How does a binder grip a surface that offers so few side chains to hold? This site, on a cadherin-like domain-containing protein from Cognatazoarcus halotolerans, is largely loops and rich in glycine. Bare backbone lies among valines, a proline, a tyrosine and an aspartate, so a partner must satisfy polar groups while covering small nonpolar patches.

Our binder is a nanobody, numbered sequentially along its chain, as is the target. All structures and binding outcomes here are computer predictions, with no laboratory measurement behind them.

The target: ISYTPVNDAPVLDSASLTLSEGQTVTLSDANFGVSDPDNSSFTYTVSSVSGGYFQLSSAVGTPITSFTSADLTGGLVQFVDDGNEVAPSFDVTANDGSADSNTLSATISYTPVNDA

The starting nanobody: QVQLVEYGGGSVQAGGYLRLSCVASGSISDILLTGWYRQAPGKERELVASILSNGKTHYADSVKGRFTISRDNAKNTVYLQMNSLKPEDTAVYYCAAILRSDPAPLYWGQGTQVTVSS

In the starting model, the nanobody's CDR1 loop lies against target Y53. CDR2 reaches target G22, V60, V80, D82 and G83, while CDR3 meets V49, Y53, P63 and D82. The framework joins in, with binder L47 against target V60 and binder Y37 hydrogen bonding to the backbone of target G61. We compare each mutant with the parent sequence, the best design up to that point.

## P103M and L106N

We begin in CDR3 with P103M and L106N, a pair predicted to bind far worse. In the parent, P103 rests on target V49 and L106 on target P63. The mutant has no reliable placement on the target. Losing proline's rigidity could matter, as could putting a polar amide at a nonpolar contact, but we cannot separate the two.

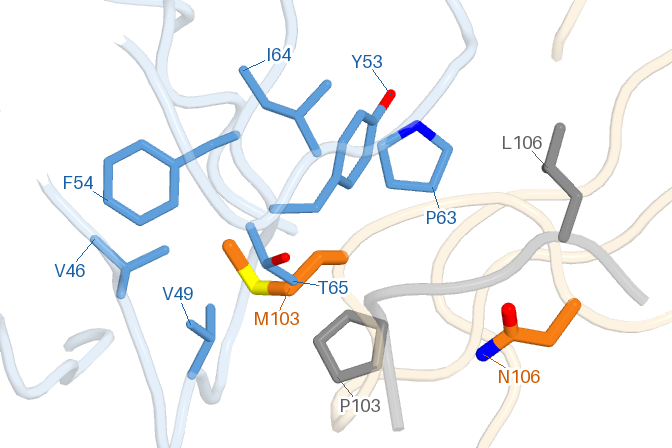
P103M and L106N laid onto the parent's pose near target V49 and P63, with old side chains gray, new ones orange and target residues blue. In every panel, a dashed line is a polar contact in that particular model; only those that persist from model to model count as bonds in the text.

## R100N

R100N, also in CDR3, is predicted to weaken binding greatly. The arginine forms a salt bridge with target D82, and with asparagine the model finds no convincing complex. Asparagine is shorter and neutral, so the likely loss is a positive charge that can reach the carboxylate.

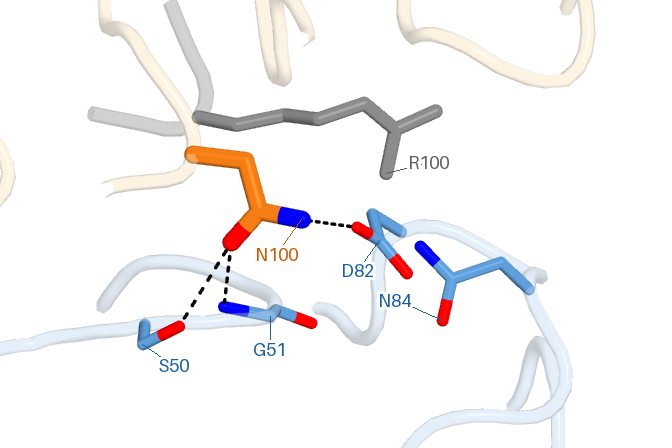
R100N beside target D82 and N84.

## K56W and A104I

Together, K56W in CDR2 and A104I in CDR3 rank worse. K56 donates a hydrogen bond to the backbone of target G22, while A104 only grazes target P63 and T65. Both replacements add nonpolar bulk, and the binding geometry becomes uncertain. Either mutation could be responsible.

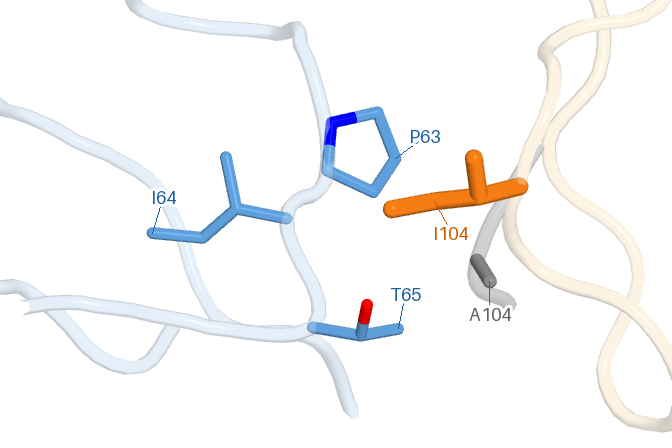
A104I near target P63, I64 and T65.

## I98V

With I98V, the nanobody is predicted to bind much worse. This CDR3 isoleucine packs against both target Y53 and P63. Valine is just one carbon smaller, yet it yields no dependable pose. The position appears to need enough nonpolar reach to meet both rings.

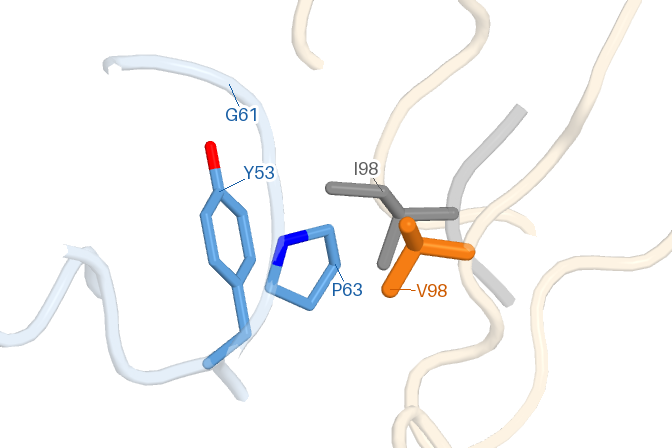
I98V with target Y53, G61 and P63.

## I98T and R100G

Combining I98T with R100G is predicted to be very harmful. Threonine puts a shorter, more polar side chain against target Y53 and P63, and glycine cannot form the salt bridge to target D82. The model cannot place this mutant with confidence. That agrees with the single mutations at these positions, though it does not apportion the damage.

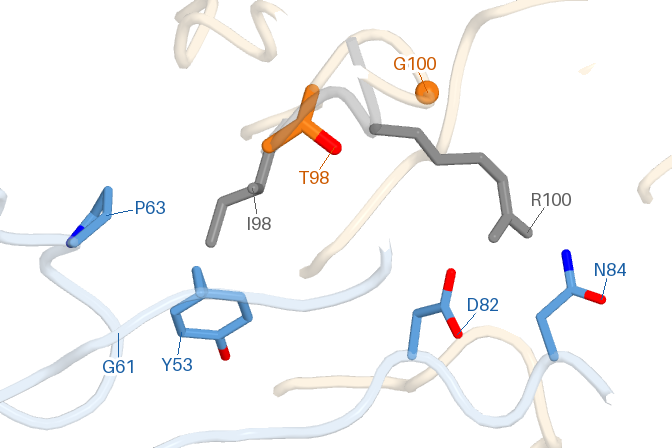
I98T and R100G laid onto the parent's pose near target Y53, P63 and D82.

## A104G

A104G ranks worse than the parent and leaves the pose in doubt. Alanine only brushes target P63 and T65, so contacts explain little. Perhaps glycine gives CDR3 too much freedom, making the bound shape harder to hold.

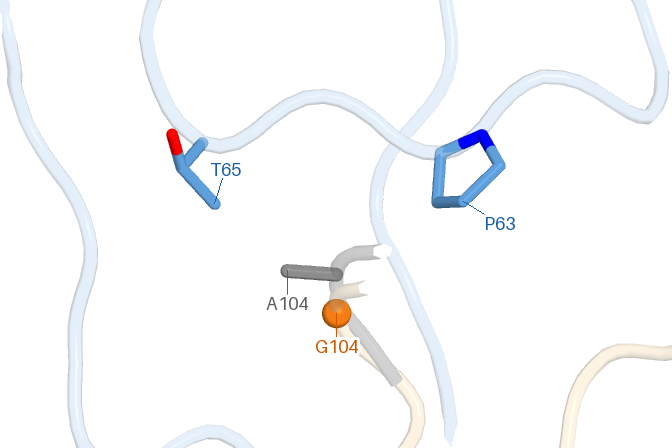
A104G next to target P63 and T65.

## L33I

Moving to CDR1, L33I is predicted to weaken binding sharply. Leucine packs against target Y53, but its isomer gives no trustworthy complex. Since the two are equal in size and similarly nonpolar, we suspect shape: isoleucine branches right beside the backbone, where there may be little room.

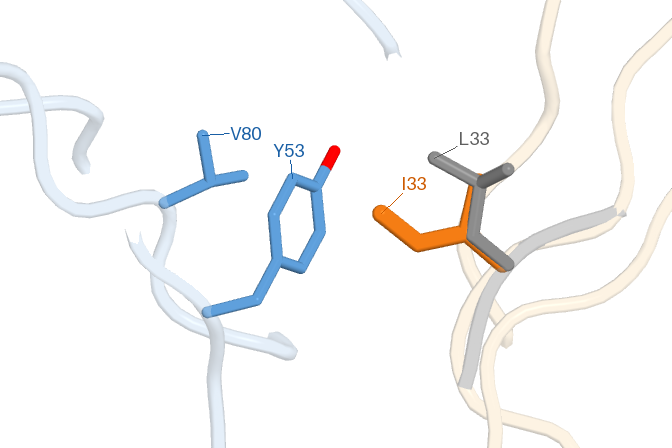
L33I laid onto the parent's pose beside target Y53 and V80.

## S53F and P103Q

The mutant carrying S53F and P103Q ranks far worse, with no settled binding geometry. In the parent, CDR2's S53 hydrogen bonds to the backbone of target D82, and P103 covers target V49. Phenylalanine replaces a small hydroxyl group with a large ring, while glutamine is more polar and flexible than proline. Either could disturb the fit.

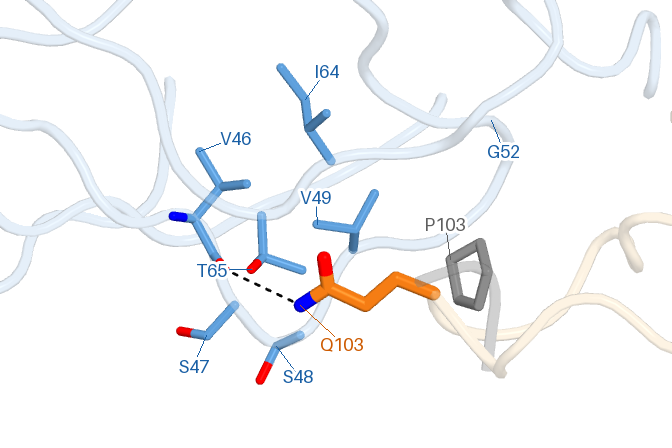
P103Q near target S48, V49 and T65.

## L32M and N54H

L32M in CDR1 and N54H in CDR2 together are predicted to bind better. Methionine lies against target G52, Y53 and D82, just as leucine does, and histidine takes over asparagine's contact with target G83. The partners are unchanged, so they do not explain the gain. A subtly better fit is possible, but we cannot credit either mutation alone. Both enter the parent sequence.

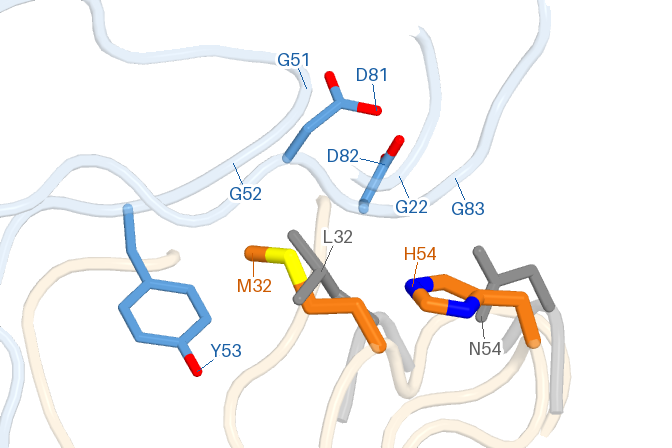
L32M and N54H with target G52, Y53, D82 and G83.

## H54S

H54S is predicted to be harmless, ranking about level with the new parent. Serine still touches target G83, which suggests that this contact does not need histidine's ring. With nothing gained, the parent keeps H54.

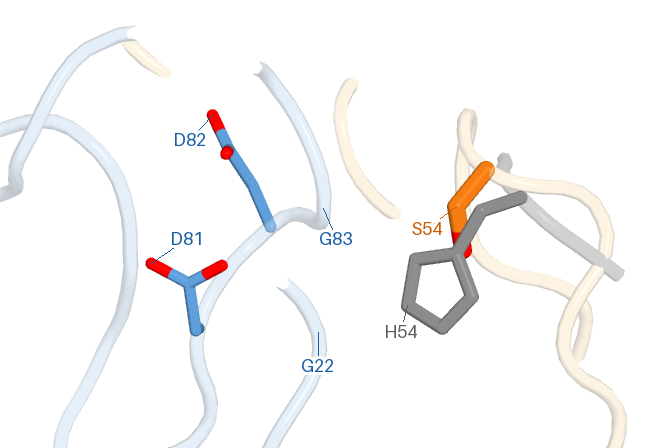
H54S beside target D82 and G83.

## L33R

For L33R, the prediction is weaker binding. Arginine retains leucine's packing against target Y53 and even adds a hydrogen bond to it. Why might that fall short? Bringing a charged group into an interface means stripping away water, and a hydrogen bond to a neutral tyrosine may not repay the cost.

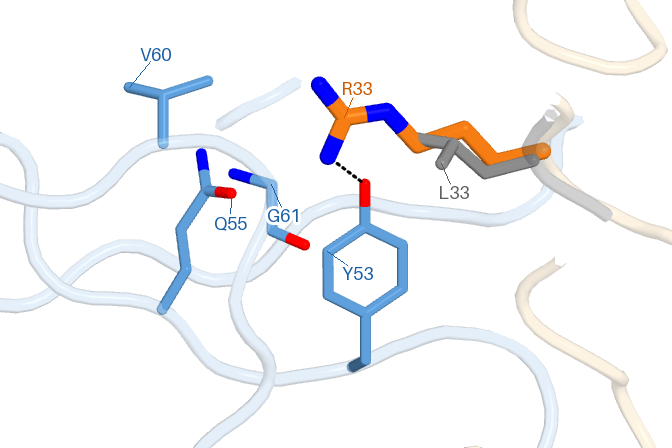
L33R with target Y53, Q55, V60 and G61.

## L106D

Back in CDR3, L106D ranks far worse. Leucine covers target P63, whereas the aspartate mutant has no credible docked position. A proline ring offers a carboxylate neither a countercharge nor a hydrogen bond donor. The earlier pair containing L106N also fits a preference for a nonpolar side chain here.

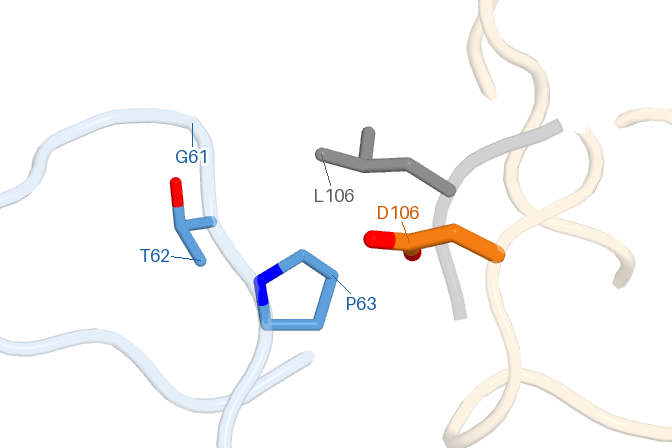
L106D near target T62 and P63.

## L33R and H54S

Pairing L33R with H54S is predicted to weaken binding severely. The parent's contacts at these positions are with target Y53 and G83. Each single mutant preserves them, but the double mutant cannot be placed reliably. A mutation that looks neutral alone may cease to be so once another part of the interface is strained.

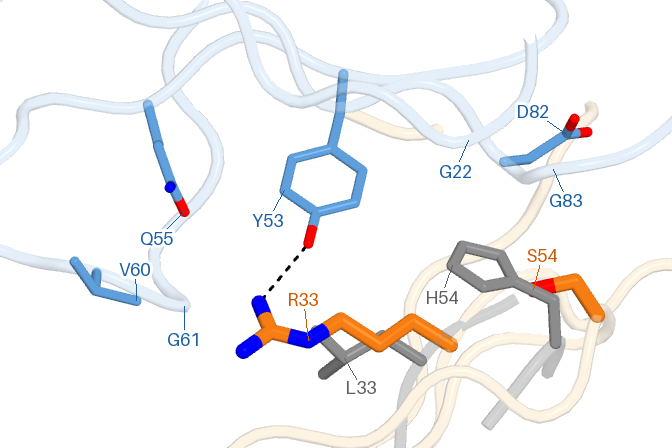
L33R and H54S near target Y53, G61 and G83.

## L33P

L33P is predicted to bind far worse, and its position on the target is unresolved. Proline lacks the reach that leucine uses to meet target Y53. It also restricts the backbone and removes an amide hydrogen, so it may distort CDR1 as well.

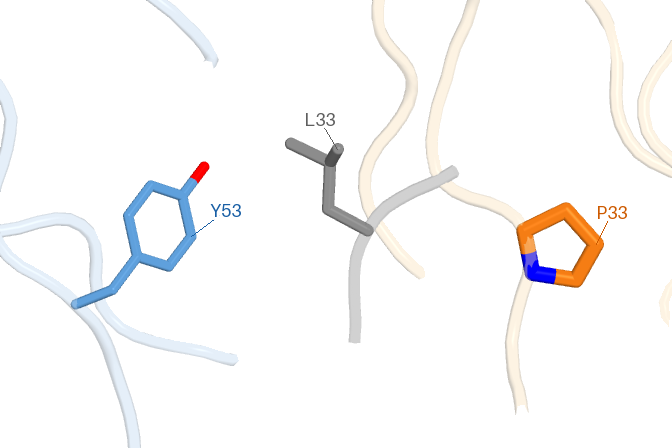
L33P laid onto the parent's pose beside target Y53.

## P105T

P105T, in CDR3, is predicted to strengthen binding greatly. Proline makes only glancing contact with target P63, and so does threonine, leaving the gain unexplained by contacts. One possibility is that releasing proline's constraint lets the loop seat its neighboring residues better. T105 joins M32 and H54 in the parent sequence.

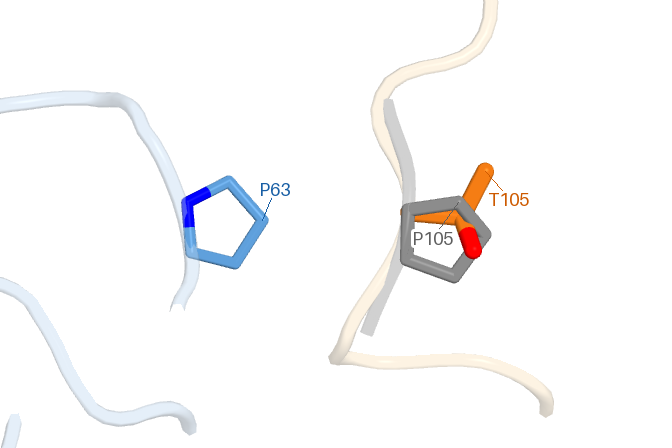
P105T next to target P63.

## L52F

In CDR2, L52F ranks worse. Phenylalanine keeps leucine's packing on target V80 and also reaches target D82. Elsewhere, however, binder H58 loses its contact with target V60, and binder R100 loses its salt bridge to D82. The larger ring seems to gain local contact by shifting the rest of the interface.

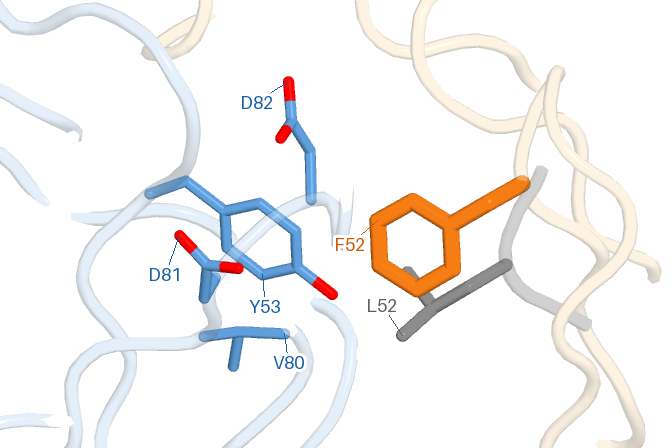
L52F with target Y53, V80 and D82.

## M32K and A104E

M32K with A104E is predicted to be strongly harmful, and no clear binding mode emerges. M32 lies against target G52, Y53 and D82, while A104 skims target P63 and T65. Both mutations introduce charge where the parent is nonpolar. Lysine might seem a natural partner for D82, but any benefit is not apparent in this pair, and we cannot say which mutation does the harm.

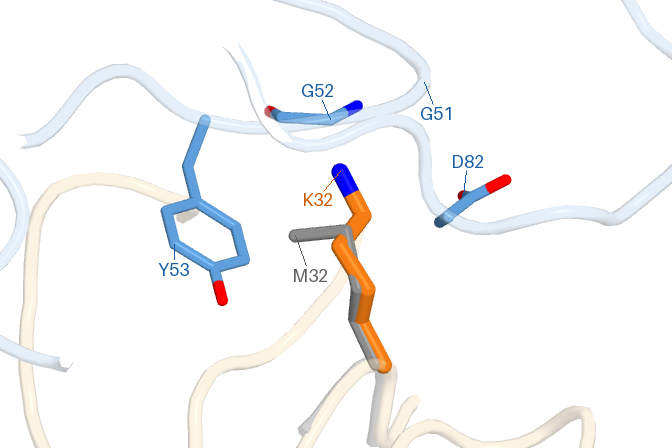
M32K laid onto the parent's pose near target G52, Y53 and D82.

## L33M

With L33M, the nanobody is predicted to bind better. Methionine preserves the packing against target Y53 and extends to target G61. Binder R100 also now packs against target D82, in addition to their salt bridge. A flexible, uncharged chain plausibly fits here without isoleucine's early branch, proline's constraint or arginine's charge. We carry M33 forward.

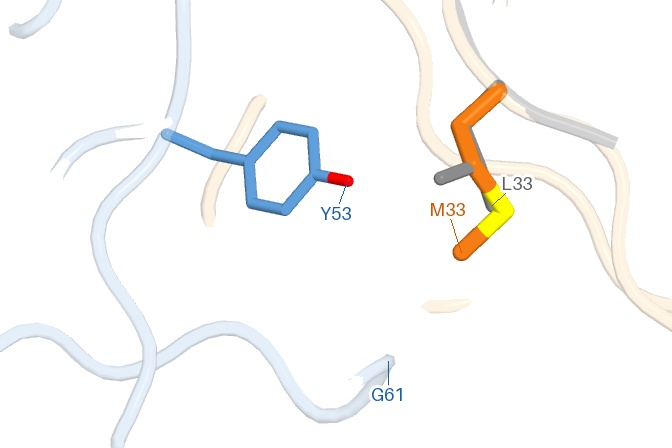
L33M with target Y53 and G61.

## What the target asks of a binder

The best design overall carries L32M, L33M, N54H and P105T. It ranks far better than the start, and its interface is modelled with confidence.

Its sequence: QVQLVEYGGGSVQAGGYLRLSCVASGSISDIMMTGWYRQAPGKERELVASILSHGKTHYADSVKGRFTISRDNAKNTVYLQMNSLKPEDTAVYYCAAILRSDPATLYWGQGTQVTVSS

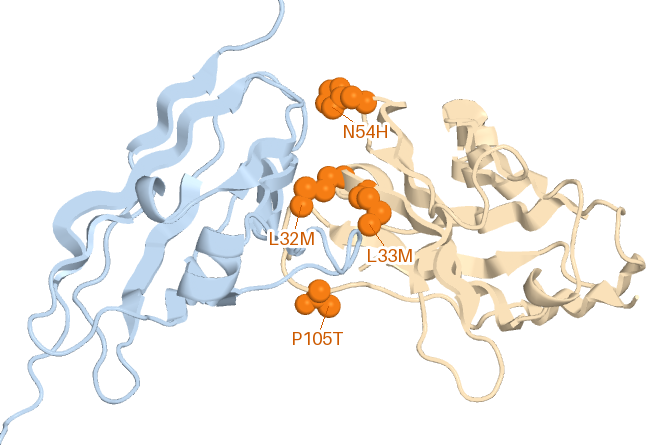
The final complex, with the target pale blue, the binder pale orange and side chains that differ from the start as orange spheres.

The predictions favor closely fitted nonpolar side chains around target Y53 and P63. On the binder, that means methionine at 33, isoleucine at 98 and leucine at 106. Methionine at 32 belongs to this group too, although its predicted benefit is seen only together with N54H. Binder L52 covers target V80, and P103 covers target V49.

At target D82, the predictions favor the long, positive side chain of binder R100. In the final model, binder S53 and H54 also hydrogen bond to that residue's backbone, though position 54 can accept serine in an otherwise unchanged parent. Binder Y37 bonds to the backbone of target G61, and L47 and H58 meet target V60, but these binder positions remain untested. Within CDR3, alanine at 104 and threonine at 105 are favored despite little direct contact, possibly through loop shape.

What the predictions disfavor is shortening I98, removing the charge at 100, putting charge at 33 or 106, and adding aromatic bulk at 52. They also argue against isoleucine or proline at 33 and glycine at 104. On this surface, an extra hydrogen bond or a larger side chain is no guarantee of a better rank, and the favored designs keep both the nonpolar fit and the salt bridge intact.